Fitting a helical minibinder to riboflavin synthase

A phenylalanine in a glycine-rich loop marks our site on bacterial riboflavin synthase, beside a helix bearing leucines, a histidine and an arginine. Our binder has 64 residues and meets the site with two helices.

The target sequence: MFTGIIEEKGSVADRNGARLRITATTVLEDAAIGASIAVNGCCLTVVEQGPNWWVADVSEETYSRTNLGNLKPGDPVNLERPMVANGRFGGHIVLGHVDAVGEVVAPVPQLVVRIPKELMRYVVEKGSCTVDGISLTVFNLTEDTFEVAVIPHTSEVTTLGHRAPGDAVNIEIDVLAKHVERLMSAR

The starting binder: MSRARMEAQIERGEEYLARMRAVIELYRAREDRFTEEQRESYEELQELFEELKRIVRRAKERLQ

Backbone model:
């Protein structure tokens, strides 16, 4: 369970088949083999680590269902440890289970993201949505887009400052919105 | 982290817990009509709720 408050912007050191090597410092301070770290909001397991790097073993399904399949050496990634590790709550509940890949329509500071239309039923004005592991408040909803006002600090310390129109971003819907929709649909 | 920021984070956690509690009550009102999927979802939400309660409690203790 994560918060959507990014602790560190890491970088891809290497990607070789299932093995994804990531350069990091802050999130490795208390990491161990078998620990979880969210990468762009995708929960991955540490299978190897060193002083400033760690390796995850990523499935082909995870690569195909997330923007992790687009990663190349040098690319920035958002990193967060589970809430139990840092003991804080700052956003909303982020499971680290990516629901879809969205597309950037307009860059920061007035970030506009397009998502699959079927997911818009879970998105409400001023609600929470996770973009690349970042907990964000959304507004100005259309049929398949939402807007986020991104402050300069968030742009500087996360991948959002690097995103351009056409870029893929990982989307996780607020778990509470899924539960409300499930209850309403089962009537 | 400043005391003011810690207090703001605790407040957001409590607000999210209140929202979770409201959804849990909606489930409880329909408990006799649960599908298997809804019962599993209800139990998962209760576990998340208890976990967040523990996190918020720890945050309050650190503030002291």
């Amino acid at each position: 369970m994560f918060t959507g408050i990014i602790e560190e912007k890491g970088s891809v050191a290497d990607r070789n088949g299932a093995r994804l090597r990531i350069t990091a410092t802050t999130v490795l301070e208390d990491a161990a083999i078998g620990a979880s770290i969210a990468v762009n909001g995708c929960c991955l397991t540490v299978v190897e680590q060193g002083p400033n790097w760690w390796v995850a073993d990523v499935s082909e399904e995870t690569y195909s269902r997330t923007n992790l399949g687009n990663l190349k050496p040098g690319d920035p990634v958002n990193l967060e440890r589970p809430m139990v590790a840092n003991g804080r709550f700052g956003g909303h509940i982020v499971l680290g289970h990516v629901d879809a890949v969205g597309e950037v329509v307009a860059p920061v500071p007035q970030l506009v993201v397009r998502i699959p239309k079927e997911l818009m039923r879970y998105v409400v004005e001023k609600g929470s949505c996770t973009v690349d592991g970042i907990s964000l408040t959304v507004f100005n909803l259309t049929e398949d887009t939402f807007e986020v006002a991104v402050i300069p600090h968030t742009s500087e310390v996360t991948t959002l400052g690097h995103r351009a129109p056409g870029d893929a971003v990982n989307i996780e819907i607020d778990v509470l919105a899924k539960h409300v929709e499930r209850l309403m649909s089962a009537r | 982290m400043s005391r003011a920021r810690m207090e703001a984070q605790i407040e957001r956690g409590e607000e999210y817990l209140a929202r979770m509690r409201a959804v849990i009550e909606l489930y409880r009102a329909r408990e006799d009509r649960f599908t298997e999927e809804q019962r599993e979802s209800y139990e998962e939400l209760q576990e998340l709720f208890e976990e967040l309660k523990r996190i918020v409690r720890r945050a309050k203790e650190r503030l002291q």

All structures and effects here come from computation, and none from experiment. Each variant is built on the best design so far, the incumbent, and compared with it. Edits are always to the binder. Residues numbered above 64 are the target's, and since both chains have an M1, its owner is always named.

Problem. In helix 1, Y16 lies against F89, H92, I93 and L176 and hydrogen-bonds to D174. In helix 2, L52 touches F89 and I93. True or false: Y16L+L52V would boost predicted affinity.

Solution. False; it stays about level, and the incumbent remains. L16 keeps only I93, while V52 meets the target's M1 instead of its old partners. Both edits may be neutral, or they may cancel.

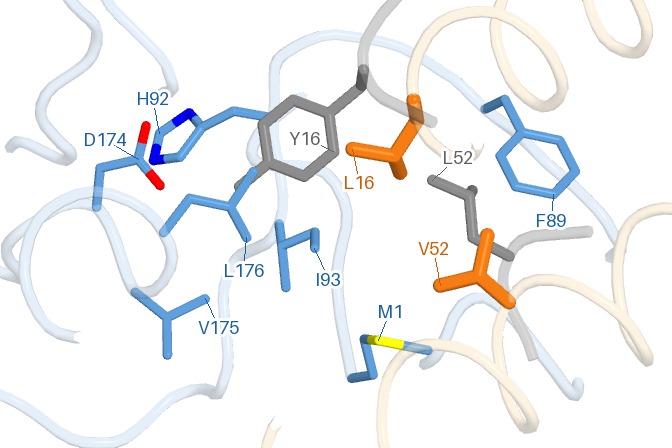
Y16L+L52V near F89, H92 and I93, with old side chains gray, new ones orange and target residues blue. The close-ups each come from a single predicted structure, whose polar contacts are dashed; the discussion ignores those that don't recur across predictions.

Problem. R62, late in helix 2, just grazes N86 and G87. With R62Q, is modelled binding tightened or loosened?

Solution. Seemingly neither, so R62 stays. Glutamine makes no lasting contact, which suggests the arginine's charge contributes little here.

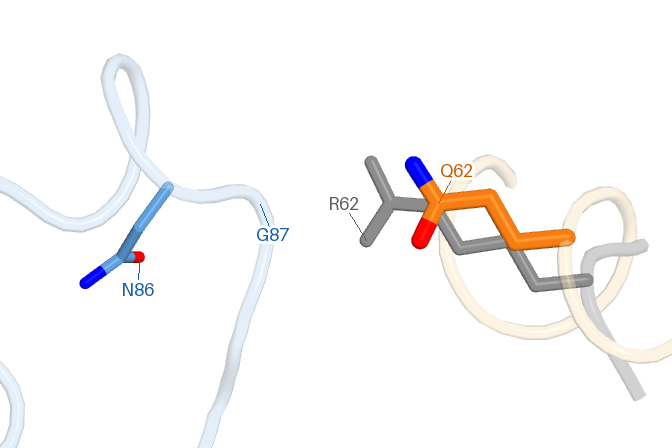
R62Q beside target N86 and G87.

Problem. R12, in helix 1, brushes F89 and G90. Up, down, or flat: predicted binding after R12K?

Solution. Flat, and the edit is dropped. K12 rests on F89. Both residues offer a long hydrocarbon stem with a positive tip, which probably makes them interchangeable.

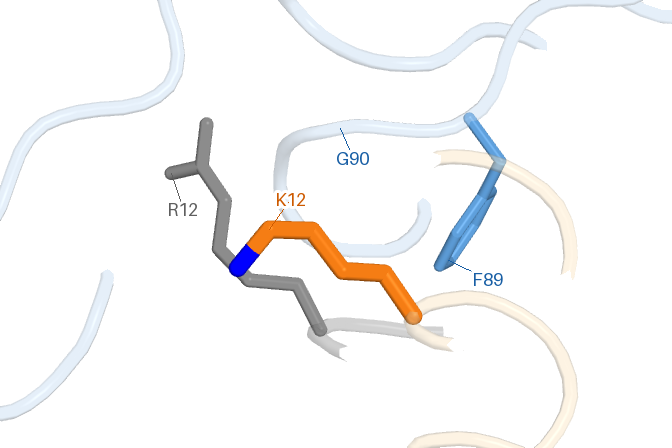
R12K beside target F89 and G90.

Problem. L26, in helix 1, leans on L183 of the target's helix. Tell me if L26W compromises predicted binding.

Solution. Yes, it does, and L26 stays. The variant cannot be placed reliably on the target. Tryptophan's broad rings may fit poorly where leucine meets leucine.

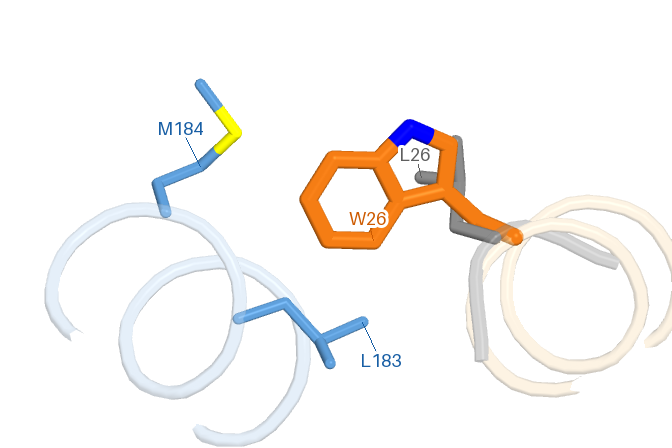
L26W near target L183 and M184.

Problem. Next door, Y27 hydrogen-bonds to H179 and lies against both H179 and L183. Is Y27H likely to make the binder stickier in the model?

Solution. No, likely unchanged, so the incumbent holds. H27 keeps L183 but loses H179, and the binder's R19 loses its salt bridge to D174. Meanwhile its F34 and Q38 reach L183, perhaps compensating.

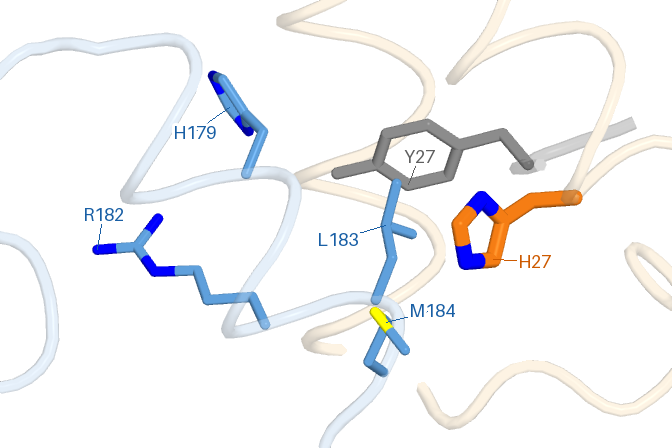
Y27H near target H179 and L183.

Problem. L48, in helix 2, sits against L95 and V175. True or false: L48A would raise predicted affinity.

Solution. False; it goes down, and the edit is discarded. No dependable arrangement of the complex emerges. Alanine's methyl group is presumably too short to cover these hydrophobic residues.

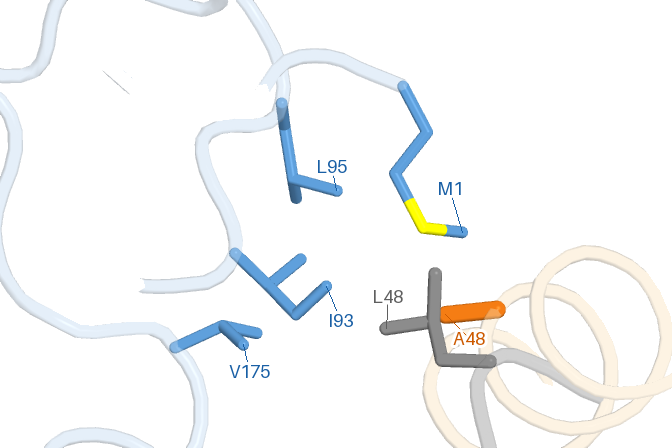
L48A near target L95 and V175.

Problem. The binder's M1, in its opening loop, touches R88, and I55 in helix 2 touches M83. Does M1Y+I55F tighten or loosen computed binding?

Solution. Apparently neither, and neither edit is kept. Y1 still meets R88, while F55 spreads across M83, V84 and A85. There seems to be room for a ring, but wider contact brings the pair no net gain.

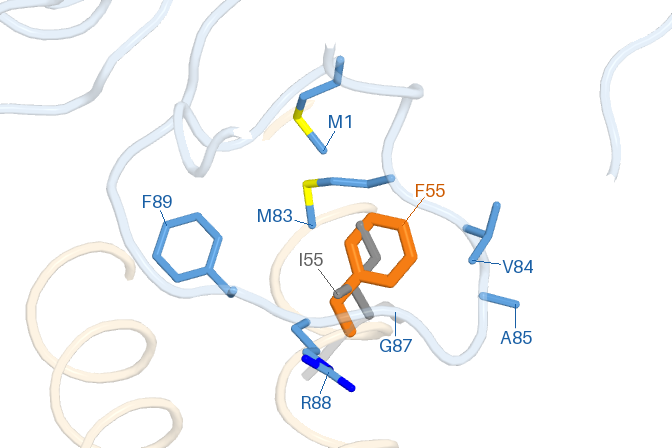
I55F near target M83, V84 and A85.

Problem. Return to Y16, with its ring against F89, H92, I93 and L176 and its hydrogen bond to D174. Is predicted binding up, down, or flat after Y16L alone?

Solution. Up, and this variant becomes the incumbent. L16 nestles against H92 and I93, giving up the hydrogen bond. The binder's I55 gains F89, and its L52 gains the target's M1. A smaller hydrophobic side chain may let the helices settle more snugly. In hindsight, L52V probably cancelled this benefit.

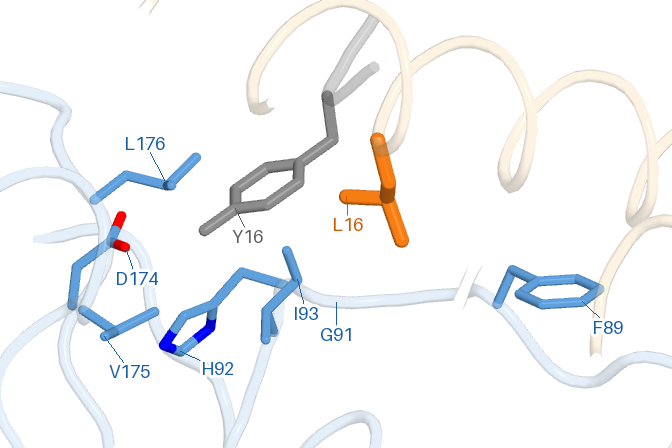
Y16L near target F89, H92, I93 and D174.

Problem. I55 now contacts M83, V84 and F89, and R62 rests on N86. Tell me whether I55V+R62F compromises modelled binding.

Solution. Yes, severely, so both are dropped. The binder's position becomes uncertain. Valine may underfill the hydrophobic patch, or phenylalanine may sit badly by polar N86; the pair cannot tell us which.

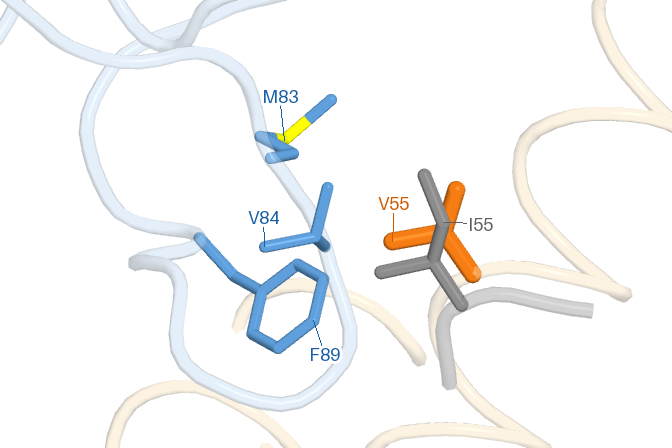
I55V near target M83, V84 and F89.

Problem. The binder's M1 now only skims N86. Is M1L likely to make the modelled binder stickier?

Solution. No, likely less sticky, and methionine stays. L1 has no persistent target contact, but losing so faint a touch hardly explains the decline.

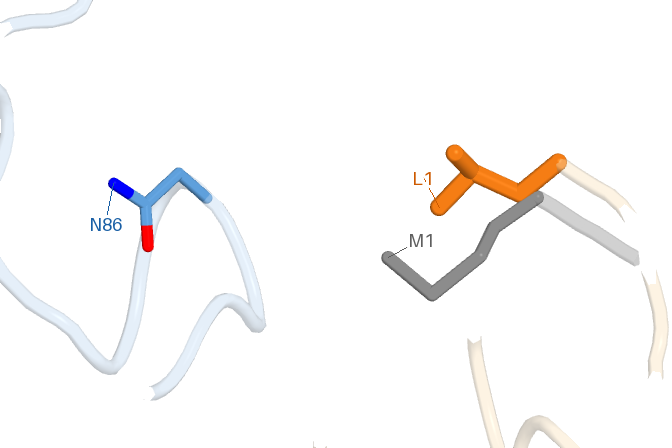
The binder's M1L edit near target N86.

Problem. In the incumbent, R12 lies against F89. True or false: R12G would boost computed affinity.

Solution. False; it falls, so R12 is retained. G12 scarcely reaches F89. Since lysine was tolerated earlier, what matters is probably a long side chain over the ring. Glycine also tends to destabilize helices.

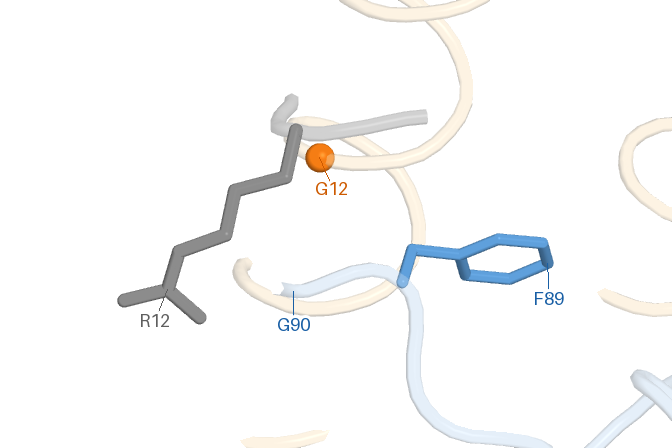
R12G beside target F89 and G90.

Problem. Q9, in helix 1, hydrogen-bonds to the backbone of F89, the residue R12 leans on. With Q9N+R12G, is predicted binding tightened or loosened?

Solution. Greatly loosened, by the look of it, and the incumbent stands. No trustworthy complex appears. The drop exceeds that of R12G alone, so asparagine likely adds harm in this pairing, perhaps by missing the backbone bond.

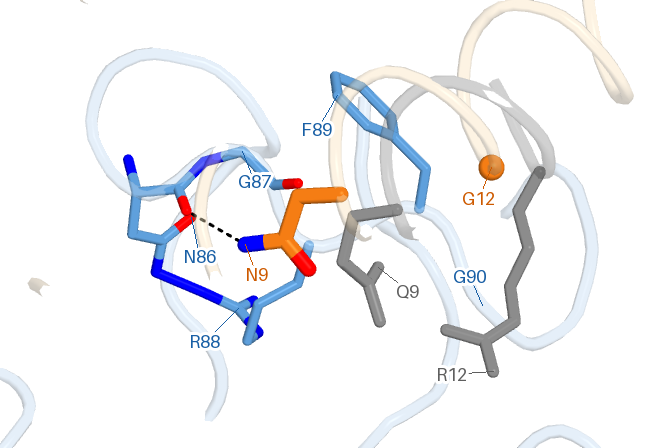
Q9N+R12G along the target loop from N86 to G90.

Problem. G13, in helix 1, is in faint contact with F89, and R62 touches N86. Up, down, or flat: modelled binding after G13M+R62Q?

Solution. Far down, and both are discarded. The binder finds no well-defined seat. R62Q was neutral on the starting design, so suspicion falls on methionine crowding F89, though G13M is not tested alone.

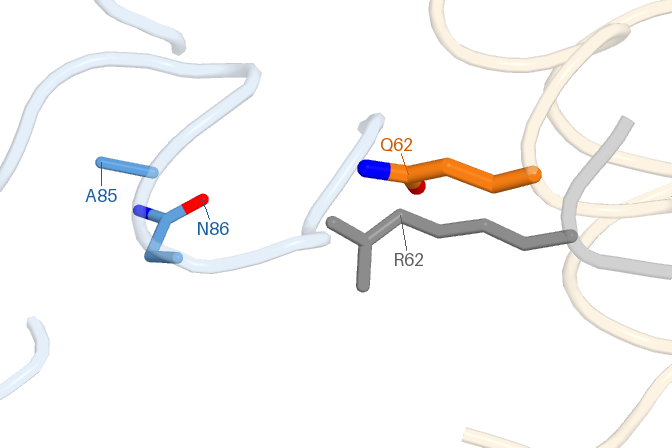
R62Q near target A85 and N86.

Problem. Consider L26 again, still against L183. Tell me if L26M compromises predicted binding.

Solution. Yes, badly, and leucine stays. The docking is again unreliable. Methionine is about leucine's size, so bulk alone cannot explain both substitutions here. Leucine's compact, branched shape may be what suits L183.

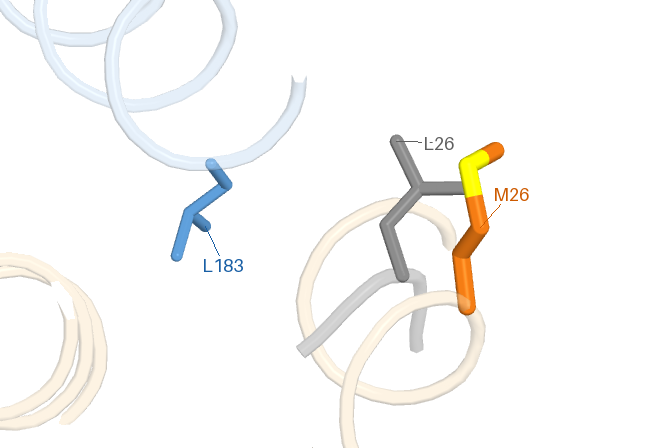
L26M beside target L183.

Problem. Q9 bonds to the F89 backbone, while E37, in helix 2, currently has no stable target partner. Is Q9S+E37D likely to make the binder stickier in the model?

Solution. Yes, likely stickier, and the pair joins the incumbent. S9 keeps the backbone bond, and D37 has no stable partner either. The binder's R12 now touches G90 and hydrogen-bonds to the G91 backbone, and its M1 regains R88. Short serine may let the loop draw closer, but neither edit can claim the gain alone.

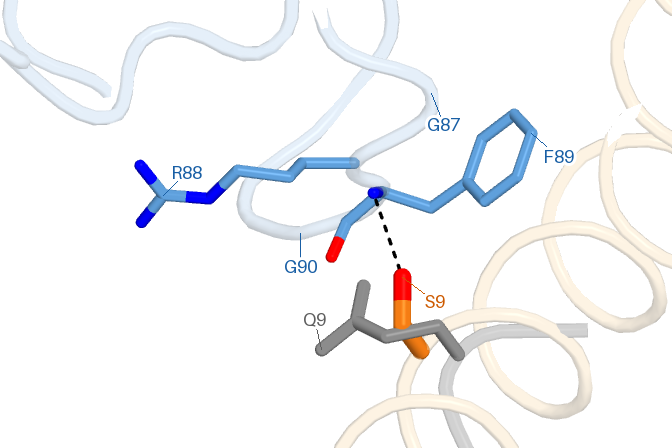
Q9S along the target loop from G87 to G90.

Problem. The binder's M1 is now back against R88. True or false: in this setting, M1L would boost predicted affinity.

Solution. False; it drops steeply, and the edit is rejected. L1 still touches R88, so the contacts leave this loss unexplained.

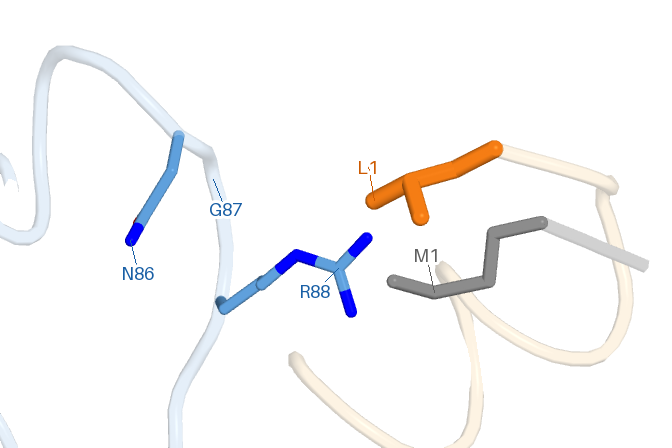
The binder's M1L edit near target N86, G87 and R88.

Problem. S41, in helix 2, makes only glancing contact with H179 and R182. With S41G, is computed binding tightened or loosened?

Solution. Tightened, by the look of it, giving a new incumbent. G41 touches those residues just as lightly, but the binder's E44 gains a salt bridge to R182 and its L26 gains contact with L183, while its R30 loses a bond to the L183 backbone. Removing the side chain may give the target's helix room to settle.

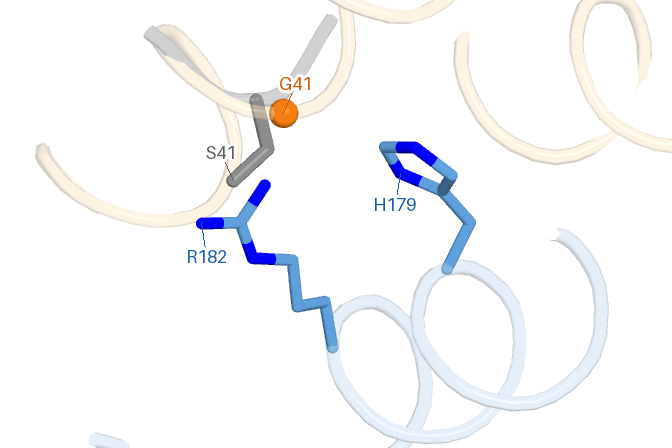
S41G near target H179 and R182.

The best design overall carries Q9S+Y16L+E37D+S41G. It is predicted to bind far better than the start, with a confidently modelled interface.

Its sequence: MSRARMEASIERGEELLARMRAVIELYRAREDRFTEDQREGYEELQELFEELKRIVRRAKERLQ

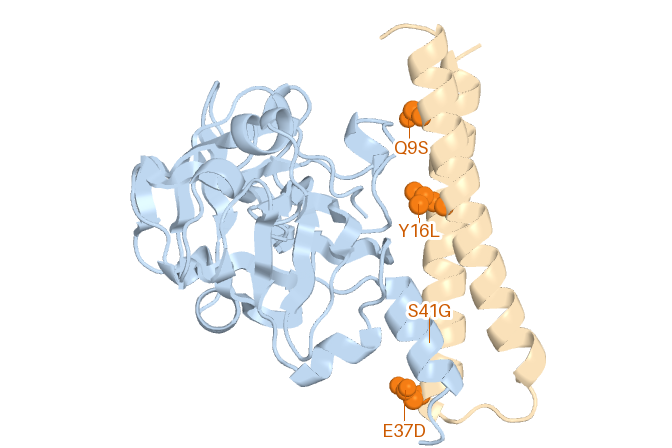
The final complex, with the target pale blue, the binder pale orange and side chains that differ from the start as orange spheres.

So what does this target want? Around F89, the predictions favor a hydrophobic surround from the binder's L52, I55, V56 and A59, with I55 also covering M83 and V84. They favor a long side chain at 12, backbone hydrogen bonds to the loop from S9 and R12, and leucine over tyrosine at 16, against H92 and I93. Leucine at 48 covers L95 and the target's M1.

Along the target's helix, the favored design sets M20 and V23 against L176, L26 against L183, and Y27 and L45 against H179, though histidine is tolerated at 27. Glycine at 41 appears to leave useful room, and acidic D37 and E44 both form salt bridges with R182 in the final model.

The predictions argue against tryptophan or methionine at 26, alanine at 48, glycine at 12 and leucine at 1. They also warn, on evidence from pairs only, against shortening 52 or 55, enlarging 13, and placing asparagine at 9 or phenylalanine at 62.